Student: How does the starting nanobody sit on its target, a cytidine deaminase from Chloroflexota?

Target: MEITQEEKAELIQRALEARKYVYAPYSNYAVGAALLTESGDIFHGVNVENASYPLSMCAERNAVFKSISRGHKKFKAIVVATENGGSPCGACRQVLSEFGLHTLVITVNGEGQPTLETTVGDLLPDAFRPQDLPTV

Starting nanobody: QVKLQQSGGGLVQPGGSLRLSCAASESISGVNVMGWYRQAPGNQRELVATITQRGSTYYADSVKGRFTISRDNAKNTVYLQMNNLEPGDTAVYYCNLLNIDDDGNVRLYWGQGTQVTVSS

Computed backbone of the complex, before any changes:
């Protein structure tokens, strides 16, 4: 699924801005995400760290959960902004894959320059999907 | 090379209005999103509003219903109409432009800032 260059620019701007609102006192590593739904809505996410490190929540998952909480389950793209343009973690890939493998994933660095442009399916080959569950 | 020239601003009483303008010195190839940020003393710079070339807008919750962003693509200019101003709106306001050029490169441009003061 493709997005327009205008949508891409808007998502990049929103992901970069989101980074300012992170709660990352332990790593000081700011991650912002901007998730575009098929309806055209954009939902932000930021990483929220916890003193119990396994309870920390990534920006991508926070954006997904916010979108779902507002009734939006179909996604076009997500932009993830970090200082160096790092890739989403495996947990974030699995959470994104629940809602479709076609979702575009664009990572950008702190200046907004794209570092990776791909799909959830390419990031999580042979993904565990809902149809892998028994009786469904 | 591209410069964002801001104008407007100043001193106004609570409940008053101001209009900020920001013009890019030249047309920029590719696509862009223009917007306004503000920074009050002792605070981080915060996003106020953005607008795409097609007119899609975003507003921070703190200004919804009071501020209106608009743009004139032919003049490469973005505007911020600020109504019903409150003392909490006192800040330096910065224009911003994010561009993706035809080669896919991203560039960020910032205006010089203009002071807005809301005081009795």
């Amino acid at each position: 699924m493709e997005i327009t260059q205008e949508e891409k620019a808007e998502l990049i701007q929103r992901a970069l801005e989101a980074r300012k609102y992170v709660y990352a006192p332990y790593s000081n590593y700011a991650v912002g995400a901007a998730l575009l739904t098929e309806s055209g809505d954009i939902f932000h996410g930021v990483n929220v760290e916890n003193a119990s490190y396994p309870l920390s929540m990534c920006a991508e998952r926070n954006a997904v959960f916010k979108s779902i909480s507002r009734g939006h389950k179909k996604f076009k793209a997500i932009v993830v902004a970090t200082e160096n343009g790092g890739s989403p973690c495996g947990a974030c890939r699995q959470v994104l894959s629940e809602f479709g493998l076609h979702t575009l994933v664009i990572t950008v660095n702190g200046e907004g320059q794209p570092t990776l442009e791909t799909t959830v399916g390419d990031l999580l080959p042979d993904a565990f999907r809902p149809q892998d569950l028994p009786t469904v | 090379q591209v410069k964002l020239q801001q104008s407007g601003g100043g001193l106004v009483q609570p409940g008053g209005s101001l209009r900020l303008s920001c013009a890019a010195s030249e047309s920029i190839s590719g696509v862009n999103v223009m917007g306004w940020y503000r920074q009050a003393p002792g605070n981080q710079r915060e996003l106020v509003a953005t607008i795409t070339q097609r007119g899609s807008t975003y507003y921070a919750d703190s200004v919804k219903g009071r501020f209106t962003i608009s743009r004139d693509n032919a003049k490469n200019t973005v505007y911020l109409q600020m109504n019903n101003l409150e003392p909490g709106d006192t800040a330096v306001y910065y224009c911003n432009l994010l561009n993706i050029d035809d080669d896919g490169n991203v560039r960020l441009y910032w205006g010089q800032g203009t002071q807005v003061t809301v005081s009795s």

Tutor: It lies along a target helix. The binder's Val31, Thr52, Gln53 and Arg54 gather around the target's Glu6, while its Val33, Leu98 and Ile100 surround the target's Ala9. Framework Tyr37 and Leu47 reach the target's Gln13 and Glu17, and CDR3 Val106 meets a target loop at Gly112 and Gln113. Numbering is sequential along each chain. All structures and binding outcomes here are computed, not measured.

Student: What does the mutation L98F do in CDR3?

Tutor: The calculation strongly disfavors it. Leu98 nestles against the target's Ala9, Ile12 and Gln13, but with phenylalanine no reliable complex emerges. The ring may be too bulky in these surroundings.

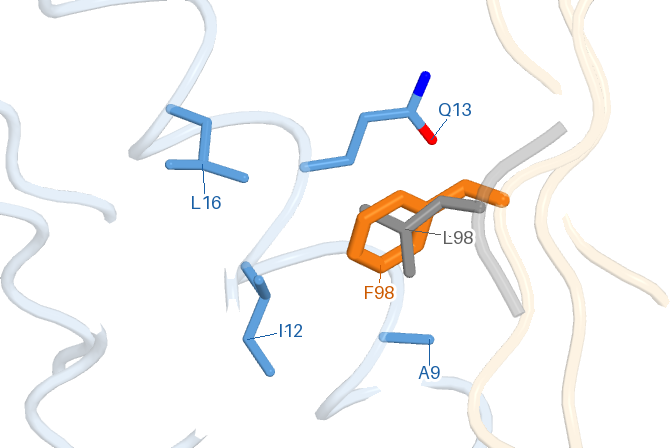
L98F is shown by target Ala9, Ile12 and Gln13, with the old side chain gray, the new orange and target residues blue. Each close-up shows one of several predicted models, with close polar atoms joined by dashes; the text counts only contacts that most of the models share.

Student: And Y58L, in CDR2?

Tutor: It is expected to hurt badly. Tyr58 rests against the target's Arg14, and the leucine variant finds no settled position. An aromatic face may suit arginine's flat, charged end better.

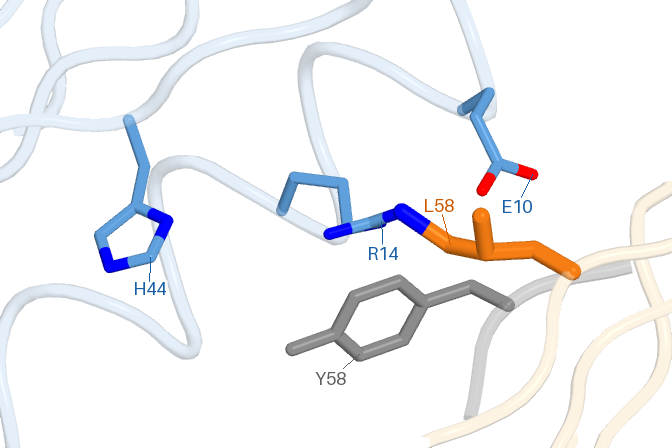
Y58L is shown near target Glu10, Arg14 and His44.

Student: What about Q53H/Y58D/V106H?

Tutor: It comes out far behind in the prediction. The original residues touch the target's Glu6, Arg14 and Gly112–Gln113 loop, respectively. The variant's placement is uncertain, and no single mutation can be blamed.

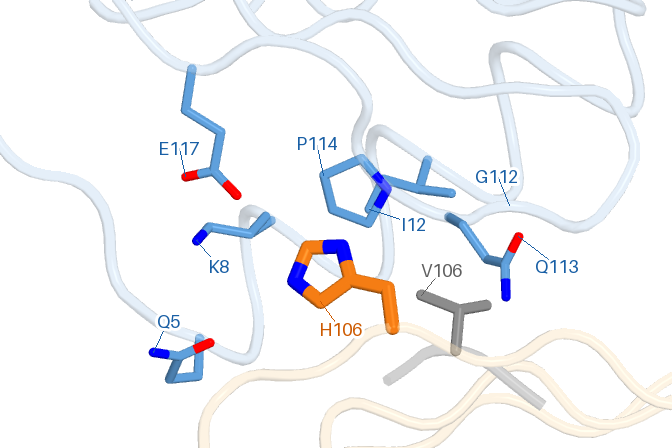
V106H is shown near target Gly112, Gln113 and Pro114.

Student: How does T52I/Y58L/N105R fare?

Tutor: The modelled interaction gets much weaker, with no dependable arrangement. Thr52 originally touches the target's Glu6, and Asn105 grazes its Gln113. Y58L is costly alone, so it could account for this.

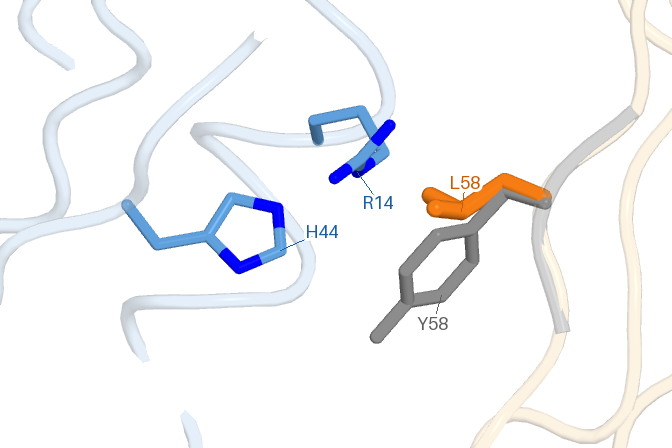
Y58L is shown near target Arg14 and His44, with the variant laid onto the earlier pose.

Student: And N105L by itself?

Tutor: That is disfavored by the calculation, and the docking becomes uncertain. Asn105 only brushes the target's Gln113, so its contacts don't explain the loss.

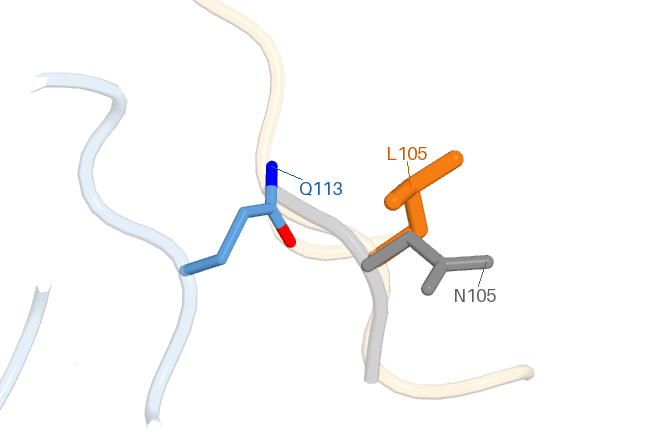
N105L is shown beside target Gln113.

Student: What happens with R54K/Y58Q/N105F?

Tutor: This variant falls far behind in the prediction and cannot be placed reliably. Lysine keeps the charge with which Arg54 pairs with the target's Glu6, but changes the geometry. The ring against the target's Arg14 also goes, so the causes are tangled.

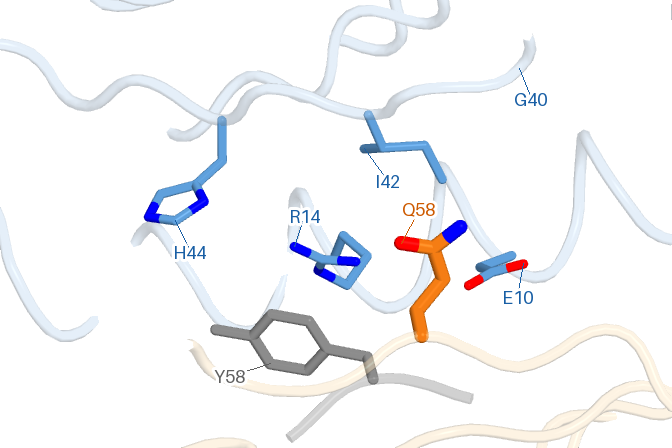
Y58Q is shown near target Glu10, Arg14 and Ile42.

Student: And Q53E/L98F/N105K?

Tutor: It is expected to hurt greatly, and no trustworthy complex forms. Gln53 hydrogen-bonds to the target's Glu6 through the backbone, and glutamate there might bring repulsion, though L98F alone could explain the result.

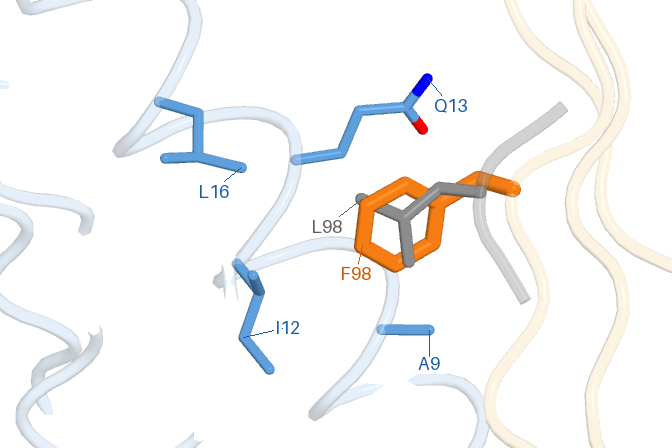
L98F is shown near target Ala9, Ile12, Gln13 and Leu16.

Student: What does T52R do?

Tutor: The modelled interaction gets weaker, and the binder has no clear resting place. A positive charge seems a natural partner for the target's Glu6, but arginine may not fit where the small threonine sits.

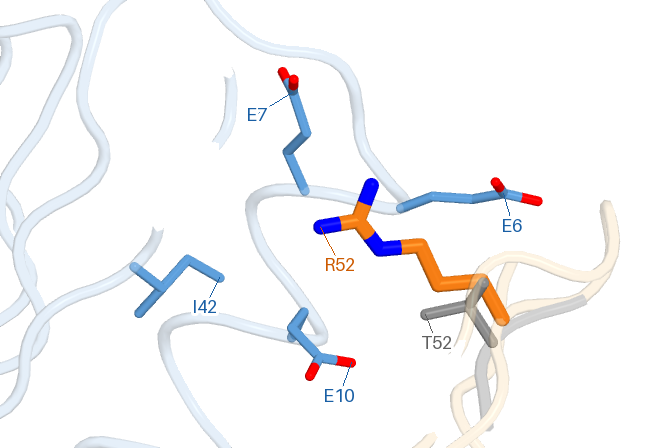
T52R is shown near target Glu6, Glu7 and Glu10.

Student: How about T50R/I100Y/N105T?

Tutor: The calculation heavily disfavors it and yields no firm placement. Thr50 skims the target's Gln13, and Ile100 lies against its Lys8 and Ala9. Enlarging both could crowd the helix, but neither mutation is isolated.

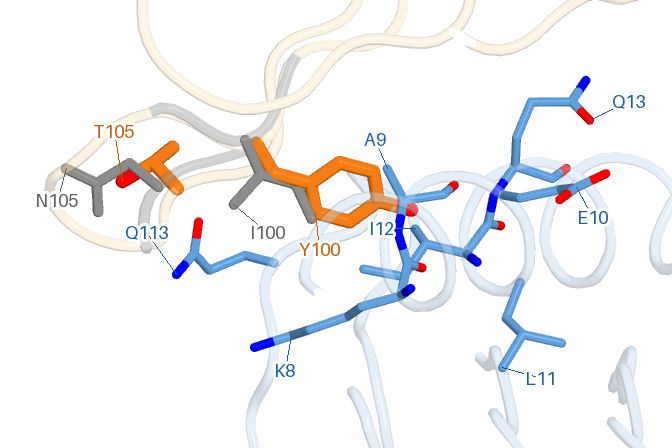
I100Y and N105T are shown near target Lys8, Ala9 and Gln113, with the variant laid onto the earlier pose.

Student: And G104N, in CDR3?

Tutor: It comes out ahead in the prediction and becomes the working design. Gly104 hardly reaches the target's Gln113 and Pro114. Asparagine hydrogen-bonds to the target's Lys8 and Glu117, and adds a backbone bond to Gln113. An amide both donates and accepts hydrogen bonds, which probably suits these oppositely charged neighbors.

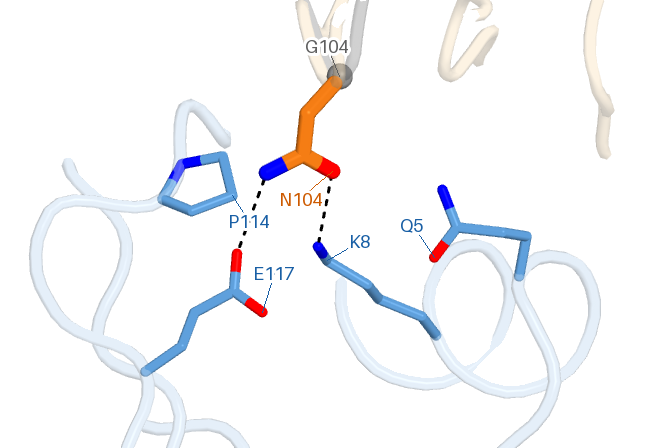
G104N is shown near target Lys8, Pro114 and Glu117.

Student: What does L98F do with Asn104 present?

Tutor: It is again expected to hurt badly. Leucine's fit against the target's Ala9, Ile12 and Gln13 gives way to an uncertain complex, so Leu98 stays.

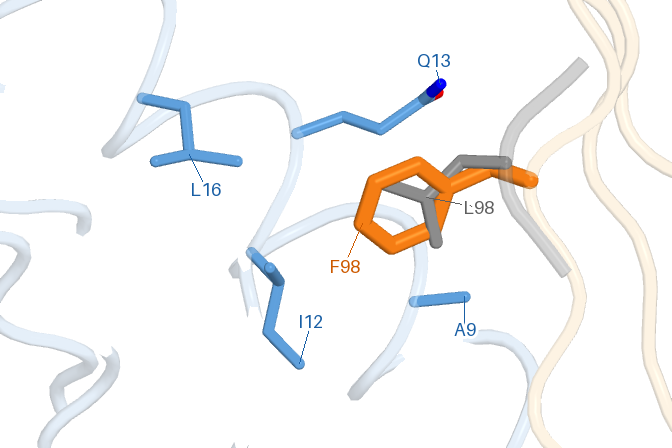
L98F is shown beside target Ala9, Ile12 and Gln13.

Student: And S56R, in CDR2?

Tutor: The modelled interaction gets much stronger, and the working design takes it on. Ser56 scarcely reaches the target's Glu10. Arginine lies along that glutamate, forms a salt bridge with it and hydrogen-bonds to the target's Gly40 backbone. Length and charge probably both matter. Elsewhere, the binder's Gln44 gains a bond to the target's Lys20 backbone.

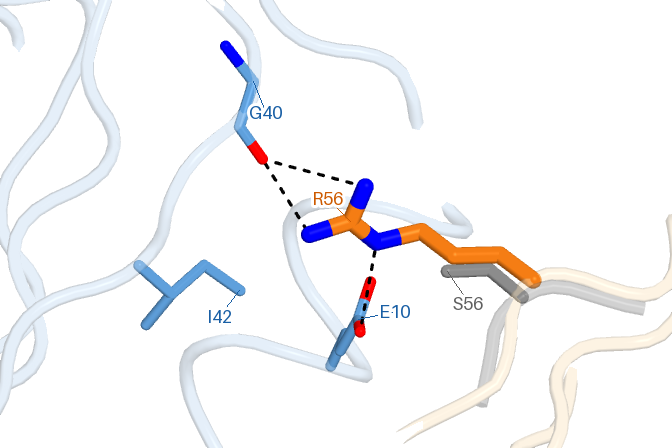
S56R is shown near target Glu10, Gly40 and Ile42.

Student: What about R56Q?

Tutor: It is strongly disfavored by the calculation, so Arg56 stays. Glutamine, shorter and neutral, keeps no lasting hold on the target, and the binder's Tyr37 loses its bond to the target's Gln13. Polarity alone appears insufficient at position 56.

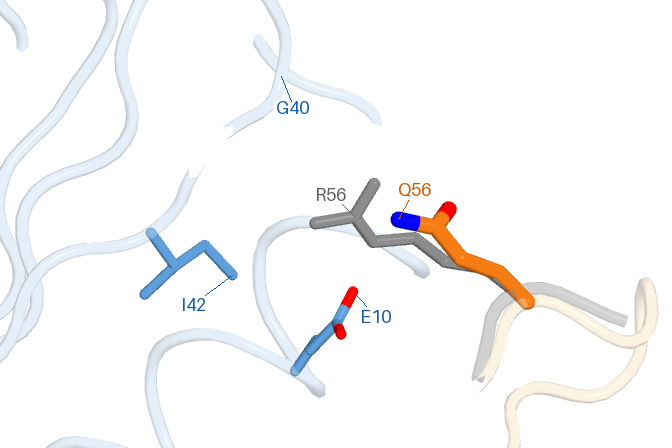
R56Q is shown near target Glu10, Gly40 and Ile42.

Student: How does V33I/L98F/I100L fare?

Tutor: It is favored by the calculation and becomes the working design. Each residue keeps its target partners: Ile33 meets Ala9 and Glu10, Phe98 meets Ala9, Ile12 and Gln13, and Leu100 meets Lys8 and Ala9. The reshaped neighbors may accommodate the ring, or Arg56, absent from the earlier L98F variants, may steady the complex. No one mutation can take the credit.

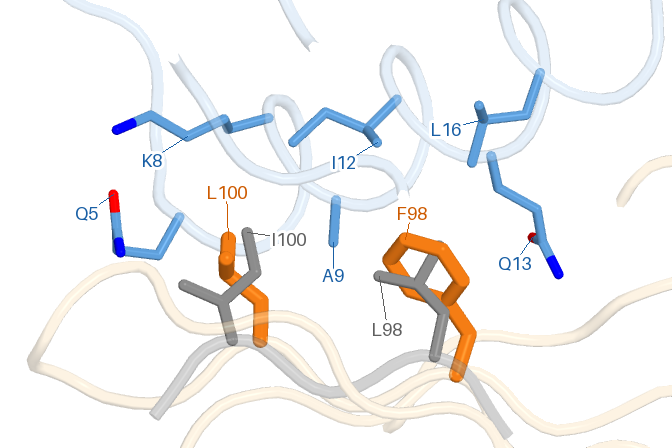
L98F and I100L are shown near target Lys8, Ala9, Ile12 and Gln13.

Student: And V31T/T52V/V106Y?

Tutor: That lands far behind in the prediction. Tyr106 reaches the target's Leu16 and bonds to its Glu111 backbone, but loses valine's backbone bond to Gln113. Thr31 gives up the target's Gln5, Val52 lacks threonine's hydrogen bond to the target's Glu6, and Asn104 lets go of the target's Glu117. Together these losses seem to outweigh the new contacts.

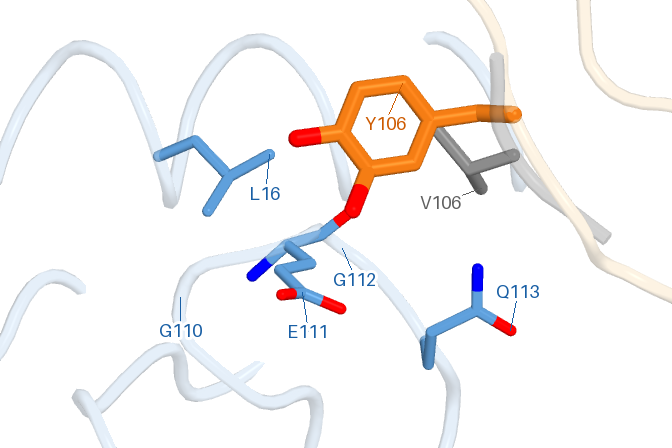
V106Y is shown near target Leu16, Glu111, Gly112 and Gln113.

Student: What does T57I do?

Tutor: The prediction is essentially unchanged, so Thr57 stays. Neither side chain makes lasting contact with the target, which probably explains the indifference.

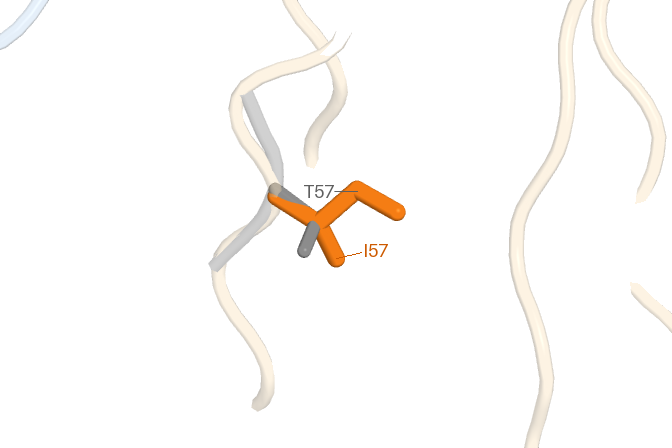
T57I is shown with no target residue close enough to draw.

Student: And R56S/F98L/N104D?

Tutor: The modelled interaction gets far weaker. Ser56 loses the links to the target's Glu10 and Gly40, and Leu98 keeps only the target's Gln13. Asp104 forms a salt bridge with the target's Lys8 but sits near its similarly charged Glu117. Losing Arg56 could be enough, so aspartate's own effect is unknown.

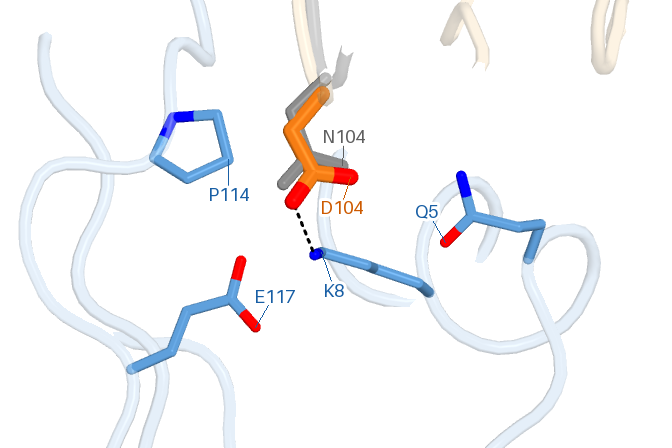
N104D is shown near target Lys8, Pro114 and Glu117.

Student: Which design is best overall?

Tutor: The one carrying V33I/S56R/L98F/I100L/G104N. It comes out far ahead of the start in the prediction, with a confidently modelled interface.

Final nanobody: QVKLQQSGGGLVQPGGSLRLSCAASESISGVNIMGWYRQAPGNQRELVATITQRGRTYYADSVKGRFTISRDNAKNTVYLQMNNLEPGDTAVYYCNLFNLDDDNNVRLYWGQGTQVTVSS

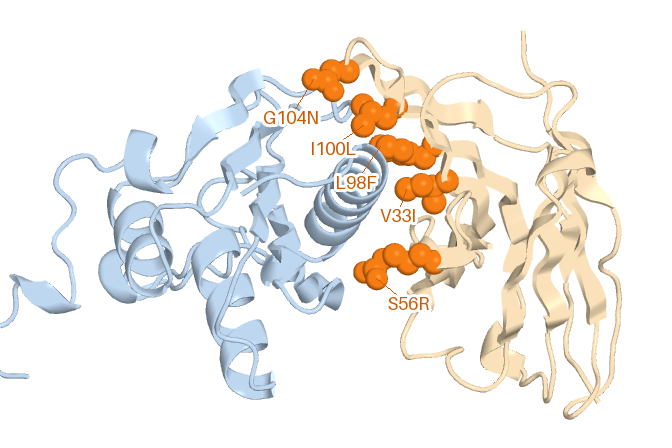
The final complex shows the target pale blue, the binder pale orange and the side chains that differ from the start as orange spheres.

Student: So what does this target want from a binder?

Tutor: The predictions favor arginine at binder position 56, reaching the target's Glu10 and Gly40, and asparagine at 104, bridging its Lys8 and Glu117. They favor hydrophobic side chains at 33, 98 and 100 around the target's Ala9, with Phe98 coming out ahead only alongside Ile33, Leu100 and Arg56. They also support keeping Tyr58 against the target's Arg14 and the small, polar Thr52 beside its Glu6.

Taken singly, the changes they disfavor are arginine at 52, glutamine at 56, leucine at 58 or 105, and phenylalanine at 98 in its original surroundings. Positive charge is expected to help where it can reach an acidic partner and still fit.